Q: The target is the NUDIX hydrolase 7,8-dihydro-8-oxoguanine triphosphatase from Microgenomates group, and the binder is an 85-residue minibinder.
Target sequence: MSKYVNYEIKVFLVLTNRKGTLLLLQNNHRGSIIHGYVNPPAGHLEIGETINDAVRRETKEEMGVEKLEGIEIKGVVNVFGFKELPVLMFVVSAKVPNGENPTDHGEGTPIWVNPEELGSHKVLEDVEKIVKLSQKTPVGDFFQAVSKFEDRKLVSFKVDS
Starting binder, the first template: SLRERRAELEAEFRELAGEIAPYAREAGGPDPAEELEKAKNAEALRGLEFKLRIRKAKGATDEERRLYRRLTRVLDDLIDVIEAQ

Structure prediction before any mutation:
Amino acid sequence: MSKYVNYEIKVFLVLTNRKGTLLLLQNNHRGSIIHGYVNPPAGHLEIGETINDAVRRETKEEMGVEKLEGIEIKGVVNVFGFKELPVLMFVVSAKVPNGENPTDHGEGTPIWVNPEELGSHKVLEDVEKIVKLSQKTPVGDFFQAVSKFEDRKLVSFKVDS
Amino acid sequence: SLRERRAELEAEFRELAGEIAPYAREAGGPDPAEELEKAKNAEALRGLEFKLRIRKAKGATDEERRLYRRLTRVLDDLIDVIEAQ
Repeated sequence: MSKYVNYEIKVFLVLTNRKGTLLLLQNNHRGSIIHGYVNPPAGHLEIGETINDAVRRETKEEMGVEKLEGIEIKGVVNVFGFKELPVLMFVVSAKVPNGENPTDHGEGTPIWVNPEELGSHKVLEDVEKIVKLSQKTPVGDFFQAVSKFEDRKLVSFKVDS
Repeated sequence: SLRERRAELEAEFRELAGEIAPYAREAGGPDPAEELEKAKNAEALRGLEFKLRIRKAKGATDEERRLYRRLTRVLDDLIDVIEAQ
């Protein structure tokens, strides 16, 4: 039995084009409990990677996007109560330059969504809060938050100010 | 139904395990399909998922990494279905 609490470590990508439109993935796996949901690209930190390494790898592997500009770690969210393990989630923003063409690499269908229209899509309940927090955090600042779920519902989202 | 979803996910996992078999033999690791058959519960499946994520991180080629990525996704979905039952 472990003597310490185990966390998954993930990156959560707030990717925008020049117009400020978000690049998201729509889950298209029929077996998934979140089939049809639209979420920012996200994935596990792998052994030996920096956060920026994981961001570049995830965008390439999930969507074939190889060029990113302005990669910035905006903050961290401690997410718990959704699945058995809590997630320490690094929220990272970047720009997708003109000429990059996101494609479905088996993780989901890339879609471009105006941030103001996030509420019209099926999203996990903390996604809109995290995206807004990321966008309002000035360059060089760093937010911290705790996202608590019960029975797959968001019950608390606390920002450390 | 959850039973039908579970059966579909197990079949998908076995198919992918067949595709990854050449890489698993080269690496000397156990056959993922055999490990799936031995897993008795969600905890055992999480253990298998962890092993597969480690193998992905060590993967030498894009194809190998892609196959392990698909295996771990299917397994994560399978765990979710089992825990919903």
Are the structures and binding outcomes measured?

A: No, both are computed: no laboratory affinity supports them, and whether any design really binds is unknown.

Q: The first candidate has three replacements in the binder: arginine 46 to tryptophan and lysine 56 to arginine on helix 3, and aspartate 77 to arginine on helix 4. In the template, Arg46 lies against the target's Glu84, Lys56 forms salt bridges with Glu46 and Glu61, and Asp77 rests on Ser32. Does this candidate retain less predicted affinity than the template?

A: Yes, far less, so the template stays. The model finds no reliable pose, leaving no new contacts to read. Lysine to arginine keeps the positive charge, while the other two replacements change the chemistry more sharply, but the trio can't be untangled.

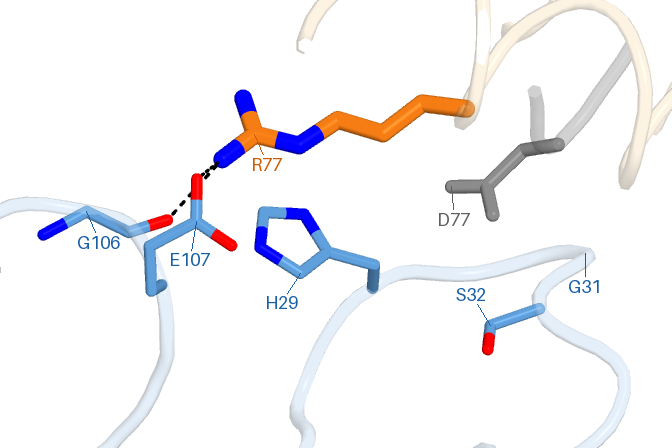
Aspartate 77 to arginine, near target residues His29, Gly31, Ser32, Gly106 and Glu107; old side chain gray, new one orange, target residues blue. Only one of the repeated predictions is pictured each time, with dashes for its possible hydrogen bonds; only those that persist from model to model count as bonds in the text.

Q: Next, on helix 4, come arginine 73 to glutamine and aspartate 80 to glutamate. Arg73 packs on the target's His29 and hydrogen-bonds to the backbone of Gly106; Asp80 packs on Ile33 and pairs with Lys83. Is predicted binding better or worse?

A: Worse, most likely, and the template is kept. Gln73 now hydrogen-bonds to Glu107, while Glu80 keeps Lys83 and adds a salt bridge with Arg152. Since position 80 loses no partner, the missing positive charge at 73 may be the cost, though the pair was tested only together.

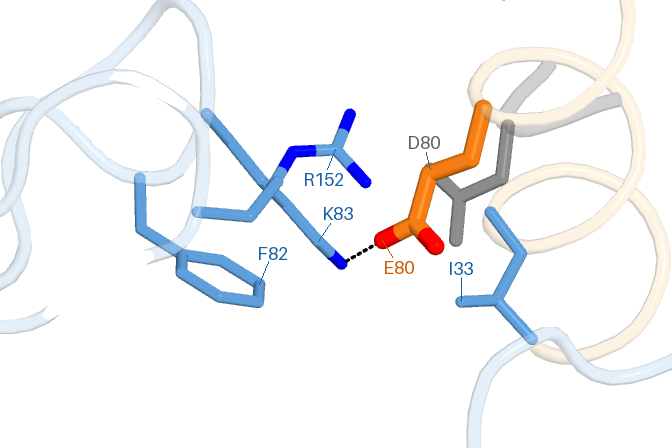
Aspartate 80 to glutamate, with target residues Ile33, Phe82, Lys83 and Arg152.

Q: The next candidate has arginine 65 to tyrosine, arginine 69 to glutamate and aspartate 77 to tryptophan, all on helix 4. Arg65 has salt bridges with the target's Glu46 and Glu61. Arg69 has them with Glu58, Glu61, Glu62 and Glu107, and Asp77 touches Ser32. Is this bad news for binding?

A: Yes, very bad news by the predictions, and the template stands. No dependable pose emerges. Two positive charges facing a cluster of glutamates are gone, one of them reversed, which probably hurts, but the share of each replacement is unknown.

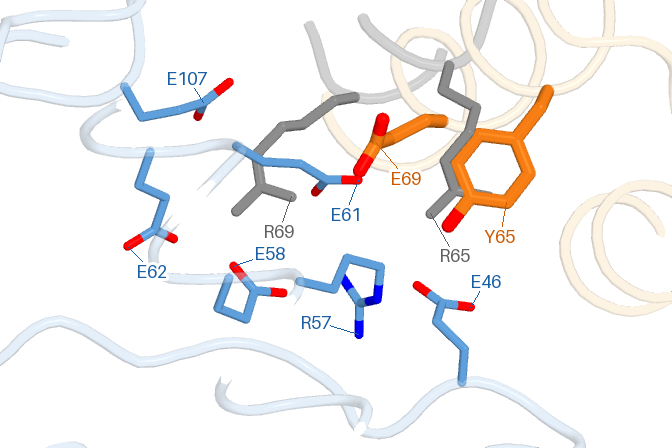
Arginine 69 to glutamate and arginine 65 to tyrosine, with target residues Glu46, Arg57, Glu58, Glu61, Glu62 and Glu107.

Q: Now two aspartates on helix 4 become glutamates: aspartate 62, which has no lasting target contact, and aspartate 77, which sits on the target's Ser32. How does this candidate bind compared with the template?

A: It is predicted to bind more weakly, so the template remains. The pose is too uncertain to show new contacts. Both replacements keep the negative charge, so charge doesn't explain the loss. The longer side chain at 77 may fit poorly, but that is only a guess.

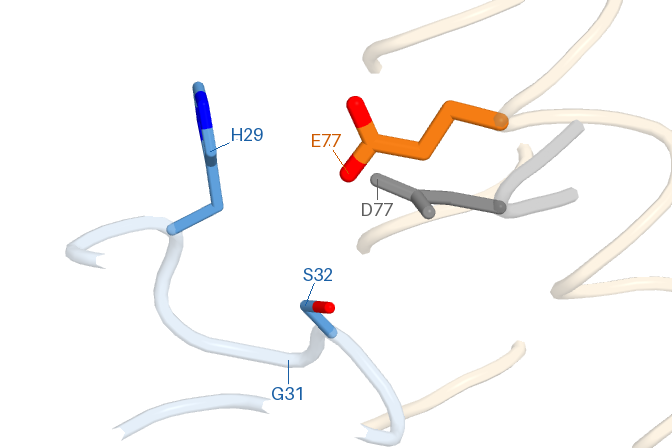
Aspartate 77 to glutamate, with target residues His29, Gly31 and Ser32.

Q: Consider a single replacement, valine 81 to leucine on helix 4. The valine only grazes the target's Gly31. What does it do to recognition of the target?

A: Predicted recognition looks essentially the same, and the template isn't changed. Leu81 does reach Ile33 and pack on it, a sensible match of two greasy side chains. Why that brings no gain, the contacts don't say.

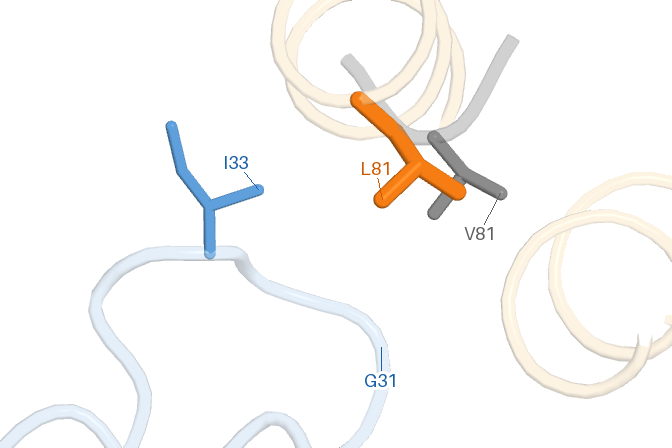
Valine 81 to leucine, with target residues Gly31 and Ile33.

Q: On helix 3, lysine 56 to tyrosine is tried alone. The lysine bridges the target's Glu46 and Glu61, with Arg57 nearby as a like charge. How does predicted affinity change?

A: It falls, and the template keeps its lysine. Tyr56 finds no steady partner on the target. New contacts elsewhere, such as Glu83 hydrogen-bonding to the backbone of Glu84, don't make up for it. The likely reason is that tyrosine, being uncharged, can't replace the lysine's salt bridges.

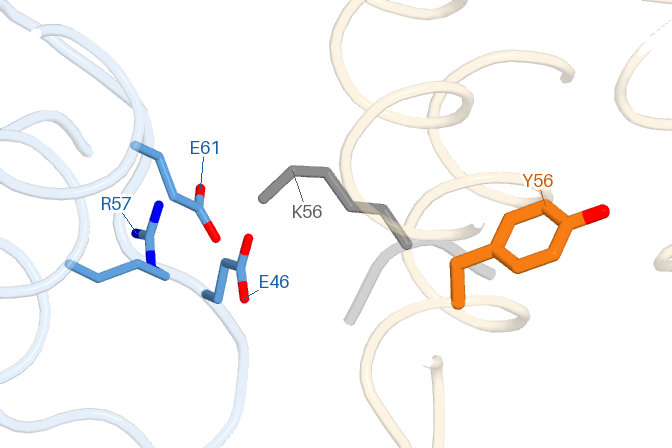
Lysine 56 to tyrosine, with target residues Glu46, Arg57 and Glu61.

Q: Alanine 84, near the end of helix 4, has no steady target contact. If it becomes leucine, does the candidate retain less predicted affinity than the template?

A: No, it is predicted to hold more, and it becomes the new template. Leu84 packs on the target's Ile33, and elsewhere the binder's Glu8 gains a salt bridge with Arg30. A larger greasy side chain probably covers Ile33 where alanine was too short.

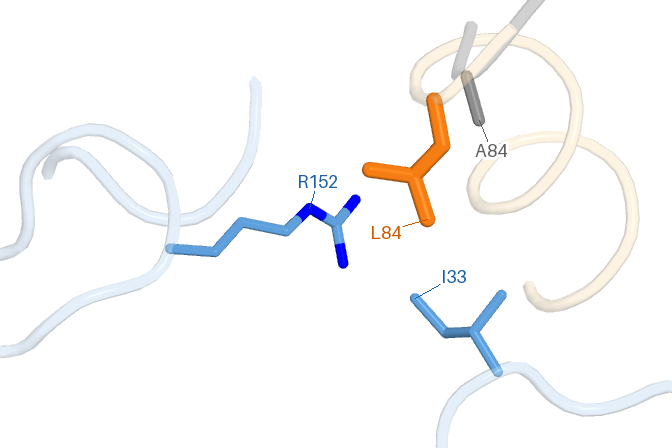
Alanine 84 to leucine, with target residues Ile33 and Arg152.

Q: With Leu84 in place, three replacements follow: lysine 56 to histidine and alanine 57 to lysine on helix 3, and arginine 65 to tyrosine on helix 4. Lys56 and Arg65 both bridge the target's Glu46 and Glu61, while Ala57 barely meets Glu46. Would binding get better or worse?

A: Much worse, most likely, so the template is unchanged. The model offers no trustworthy pose. Weakened positive charge at 56 and 65 would suit those glutamates less, and the added Lys57 evidently doesn't compensate, though no single replacement can be blamed.

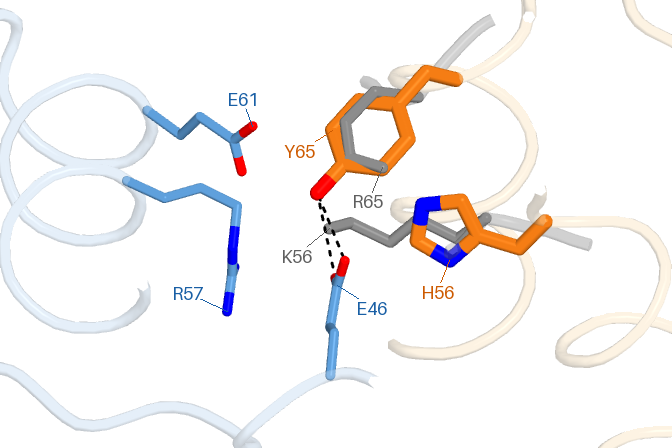
Arginine 65 to tyrosine and lysine 56 to histidine, with target residues Glu46, Arg57 and Glu61.

Q: Next come isoleucine 54 to histidine on helix 3, with valine 81 to lysine and leucine 84 to lysine on helix 4. Ile54 brushes the target's Ile47, Val81 brushes Gly31 and Ile33, and Leu84 packs on Ile33. Is this bad news for binding?

A: Yes, the predicted loss is large, and the template stays. Again there is no clear pose. All three replacements trade greasy side chains for polar or charged ones, a poor match for isoleucines, but their effects can't be separated.

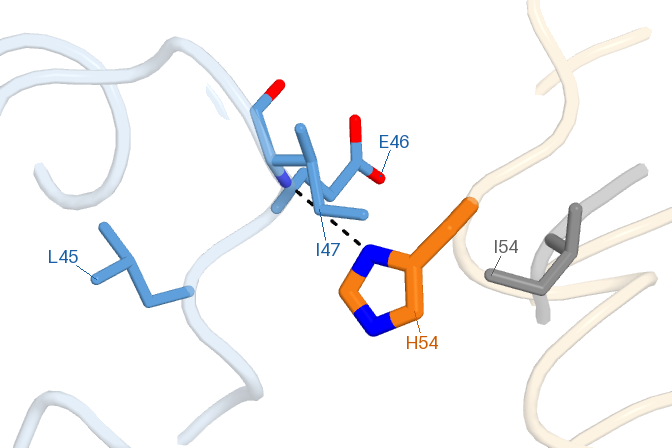
Isoleucine 54 to histidine, with target residues Leu45, Glu46 and Ile47.

Q: On helix 1, glutamate 12 hydrogen-bonds to the target's His29 and packs on it. How does the candidate with glutamate 12 to lysine bind compared with the template?

A: More weakly, by prediction, so Glu12 is kept. Lys12 makes no steady contact, and the binder's Asp77 also loses its hydrogen bond to His29. An acid is a natural partner for histidine; a positively charged lysine is probably a poorer one.

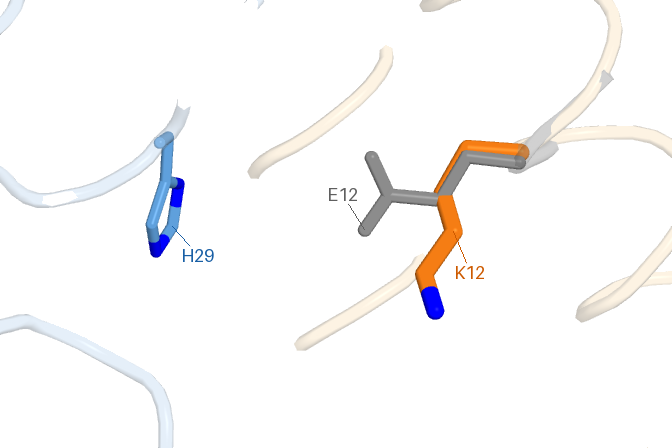
Glutamate 12 to lysine, with target residue His29.

Q: Two helix 4 replacements come next: aspartate 76 to arginine and valine 81 to proline. Asp76 only skims the target's Lys83, and Val81 has slight contact with Gly31 and Ile33. What happens to recognition?

A: Recognition is predicted to suffer badly, and the template holds. No firm pose is available. Proline commonly disrupts a helix, so it may disturb the surface helix 4 presents, but the arginine's part remains unknown.

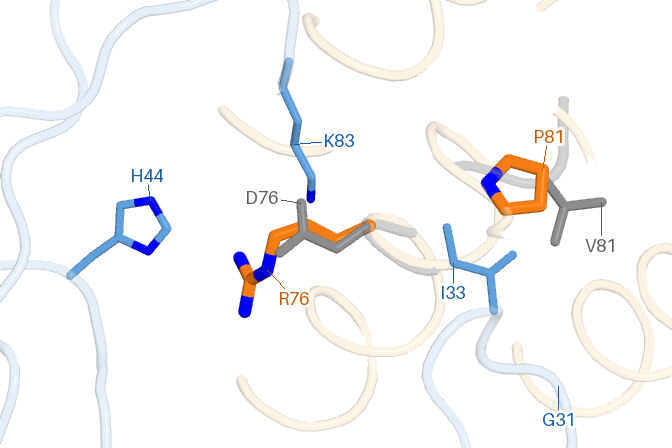
Aspartate 76 to arginine and valine 81 to proline, laid onto the earlier design's pose, with target residues Gly31, Ile33, His44 and Lys83.

Q: Arginine 69 to glutamate now returns alone. In the template this helix 4 arginine bridges the target's Glu58, Glu61, Glu62 and Glu107. How does predicted affinity change?

A: It falls steeply, and Arg69 stays in the template. Glu69 now faces Glu46, Glu58 and Glu61 as a like charge, and the neighbouring Arg65 loses its salt bridges. Reversing the charge against an acidic patch is the likely cause.

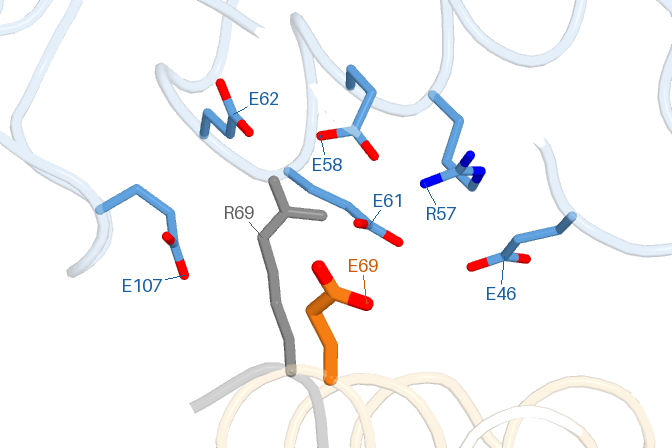
Arginine 69 to glutamate, with target residues Glu46, Arg57, Glu58, Glu61, Glu62 and Glu107.

Q: On helix 1, glutamate 8 becomes isoleucine and leucine 9 becomes asparagine. Glu8 bridges the target's Arg30, and Leu9 packs on Gly31. Does this candidate retain less predicted affinity than the template?

A: No, more, and both replacements enter the template. Ile8 packs on Arg30 and Gly31, while Asn9 still touches Gly31 and adds a hydrogen bond to its backbone. That polar contact may outweigh the lost salt bridge, but the two replacements were not tested apart.

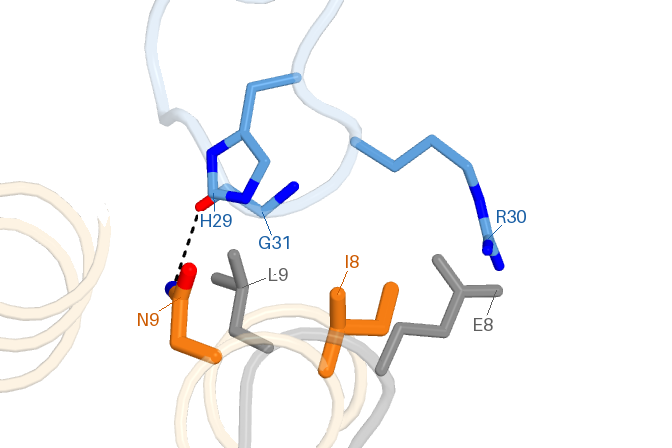
Leucine 9 to asparagine and glutamate 8 to isoleucine, with target residues His29, Arg30 and Gly31.

Q: Then arginine 53 to tyrosine on helix 3 joins aspartate 77 to glutamine and valine 81 to alanine on helix 4. Arg53 hydrogen-bonds to the target's His44, Asp77 hydrogen-bonds to His29, and Val81 lightly touches Gly31 and Ile33. Is binding better or worse?

A: Much worse, most likely, and the template is retained. Tyr53 hardly meets His44, Gln77 packs on Gly31 and Ser32 without bonding to His29, and Ala81 has no steady contact. Losing both histidine hydrogen bonds probably matters, in proportions the trio can't reveal.

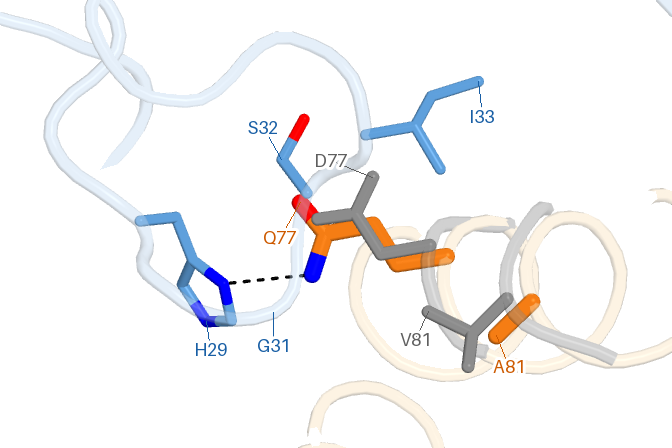
Aspartate 77 to glutamine and valine 81 to alanine, with target residues His29, Gly31, Ser32 and Ile33.

Q: Arginine 5 to lysine on helix 1 is combined with arginine 73 to lysine and valine 74 to isoleucine on helix 4. Arg5 packs on the target's Gly31 and hydrogen-bonds to the backbone of Ser32, Arg73 meets His29 and the backbone of Gly106, and Val74 grazes His29. Is this bad news for binding?

A: No, good news by prediction, and all three replacements are carried forward. Lys5 hydrogen-bonds to the backbones of Arg30 and Ser32, and Lys73 forms salt bridges with Glu62 and Glu107. Ile74 has no steady contact. The new charge pairing may help, even though Arg65 loses its salt bridges, but credit can't be divided.

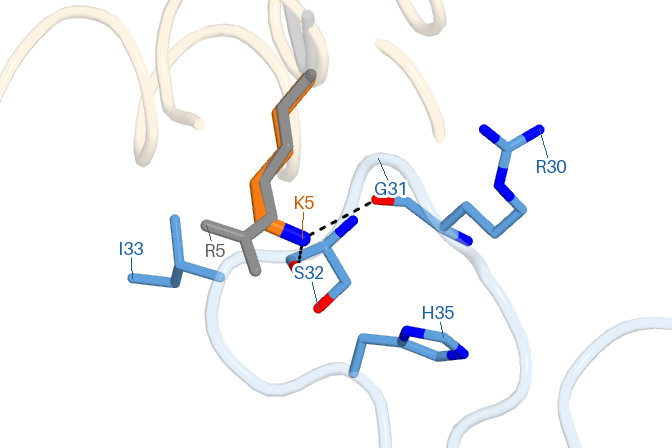
Arginine 5 to lysine, with target residues Arg30, Gly31, Ser32, Ile33 and His35.

Q: Glutamate 83, late in helix 4, hydrogen-bonds to the backbone of the target's Glu84 but also sits near its like charge. How does the candidate with glutamate 83 to alanine bind compared with the template?

A: Just as the template does, by prediction, so the glutamate stays. Ala83 still packs on Glu84. Losing a hydrogen bond while relieving a like-charge clash may roughly cancel out.

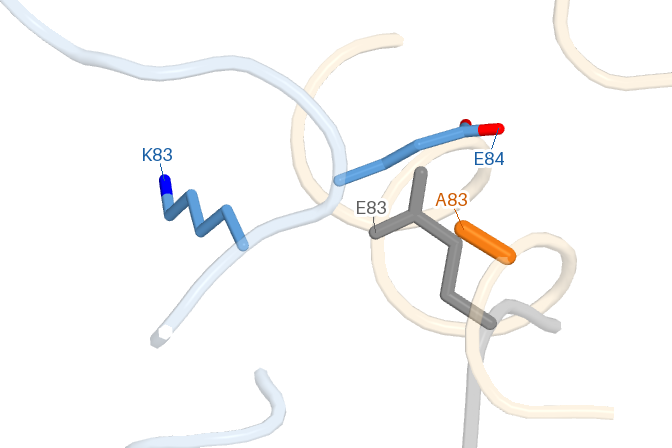
Glutamate 83 to alanine, with target residues Lys83 and Glu84.

Q: Which design is best overall?

A: The template carrying Lys5, Ile8, Asn9, Lys73, Ile74 and Leu84. Its predicted binding is far stronger than the starting design's.
Best design: SLREKRAINEAEFRELAGEIAPYAREAGGPDPAEELEKAKNAEALRGLEFKLRIRKAKGATDEERRLYRRLTKILDDLIDVIELQ

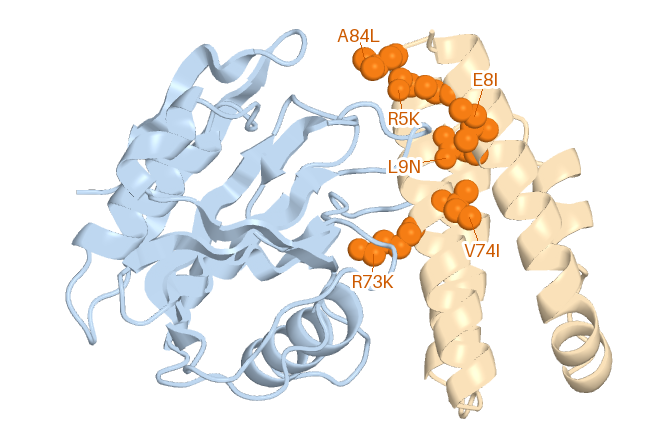
The whole final complex, target pale blue and binder pale orange, with side chains that differ from the start as orange spheres.

Q: What does this target want from a binder?

A: The predictions favor positive charge facing the target's glutamates. Arg69 is the clearest case, since glutamate there fails alone; Lys56 also earns its place, since tyrosine alone is worse. Lysine at 73 looks suitable, and tyrosine at 65 is suspect, but both were tested only in combinations.

Around His29, keep Glu12 and avoid lysine there. Asp77 also seems worth keeping: arginine, tryptophan, glutamate and glutamine all appear in losing candidates, though never alone. Arg53, beside His44, carries the same doubt.

Against Ile33, a greasy side chain at 84 is favored, with leucine beating alanine. At 81, leucine is merely neutral, and proline or lysine appears only in losing combinations. Near Gly31, the set of Lys5, Ile8 and Asn9 is promising, its individual shares unknown. Position 83 is tolerant, so effort is better spent elsewhere.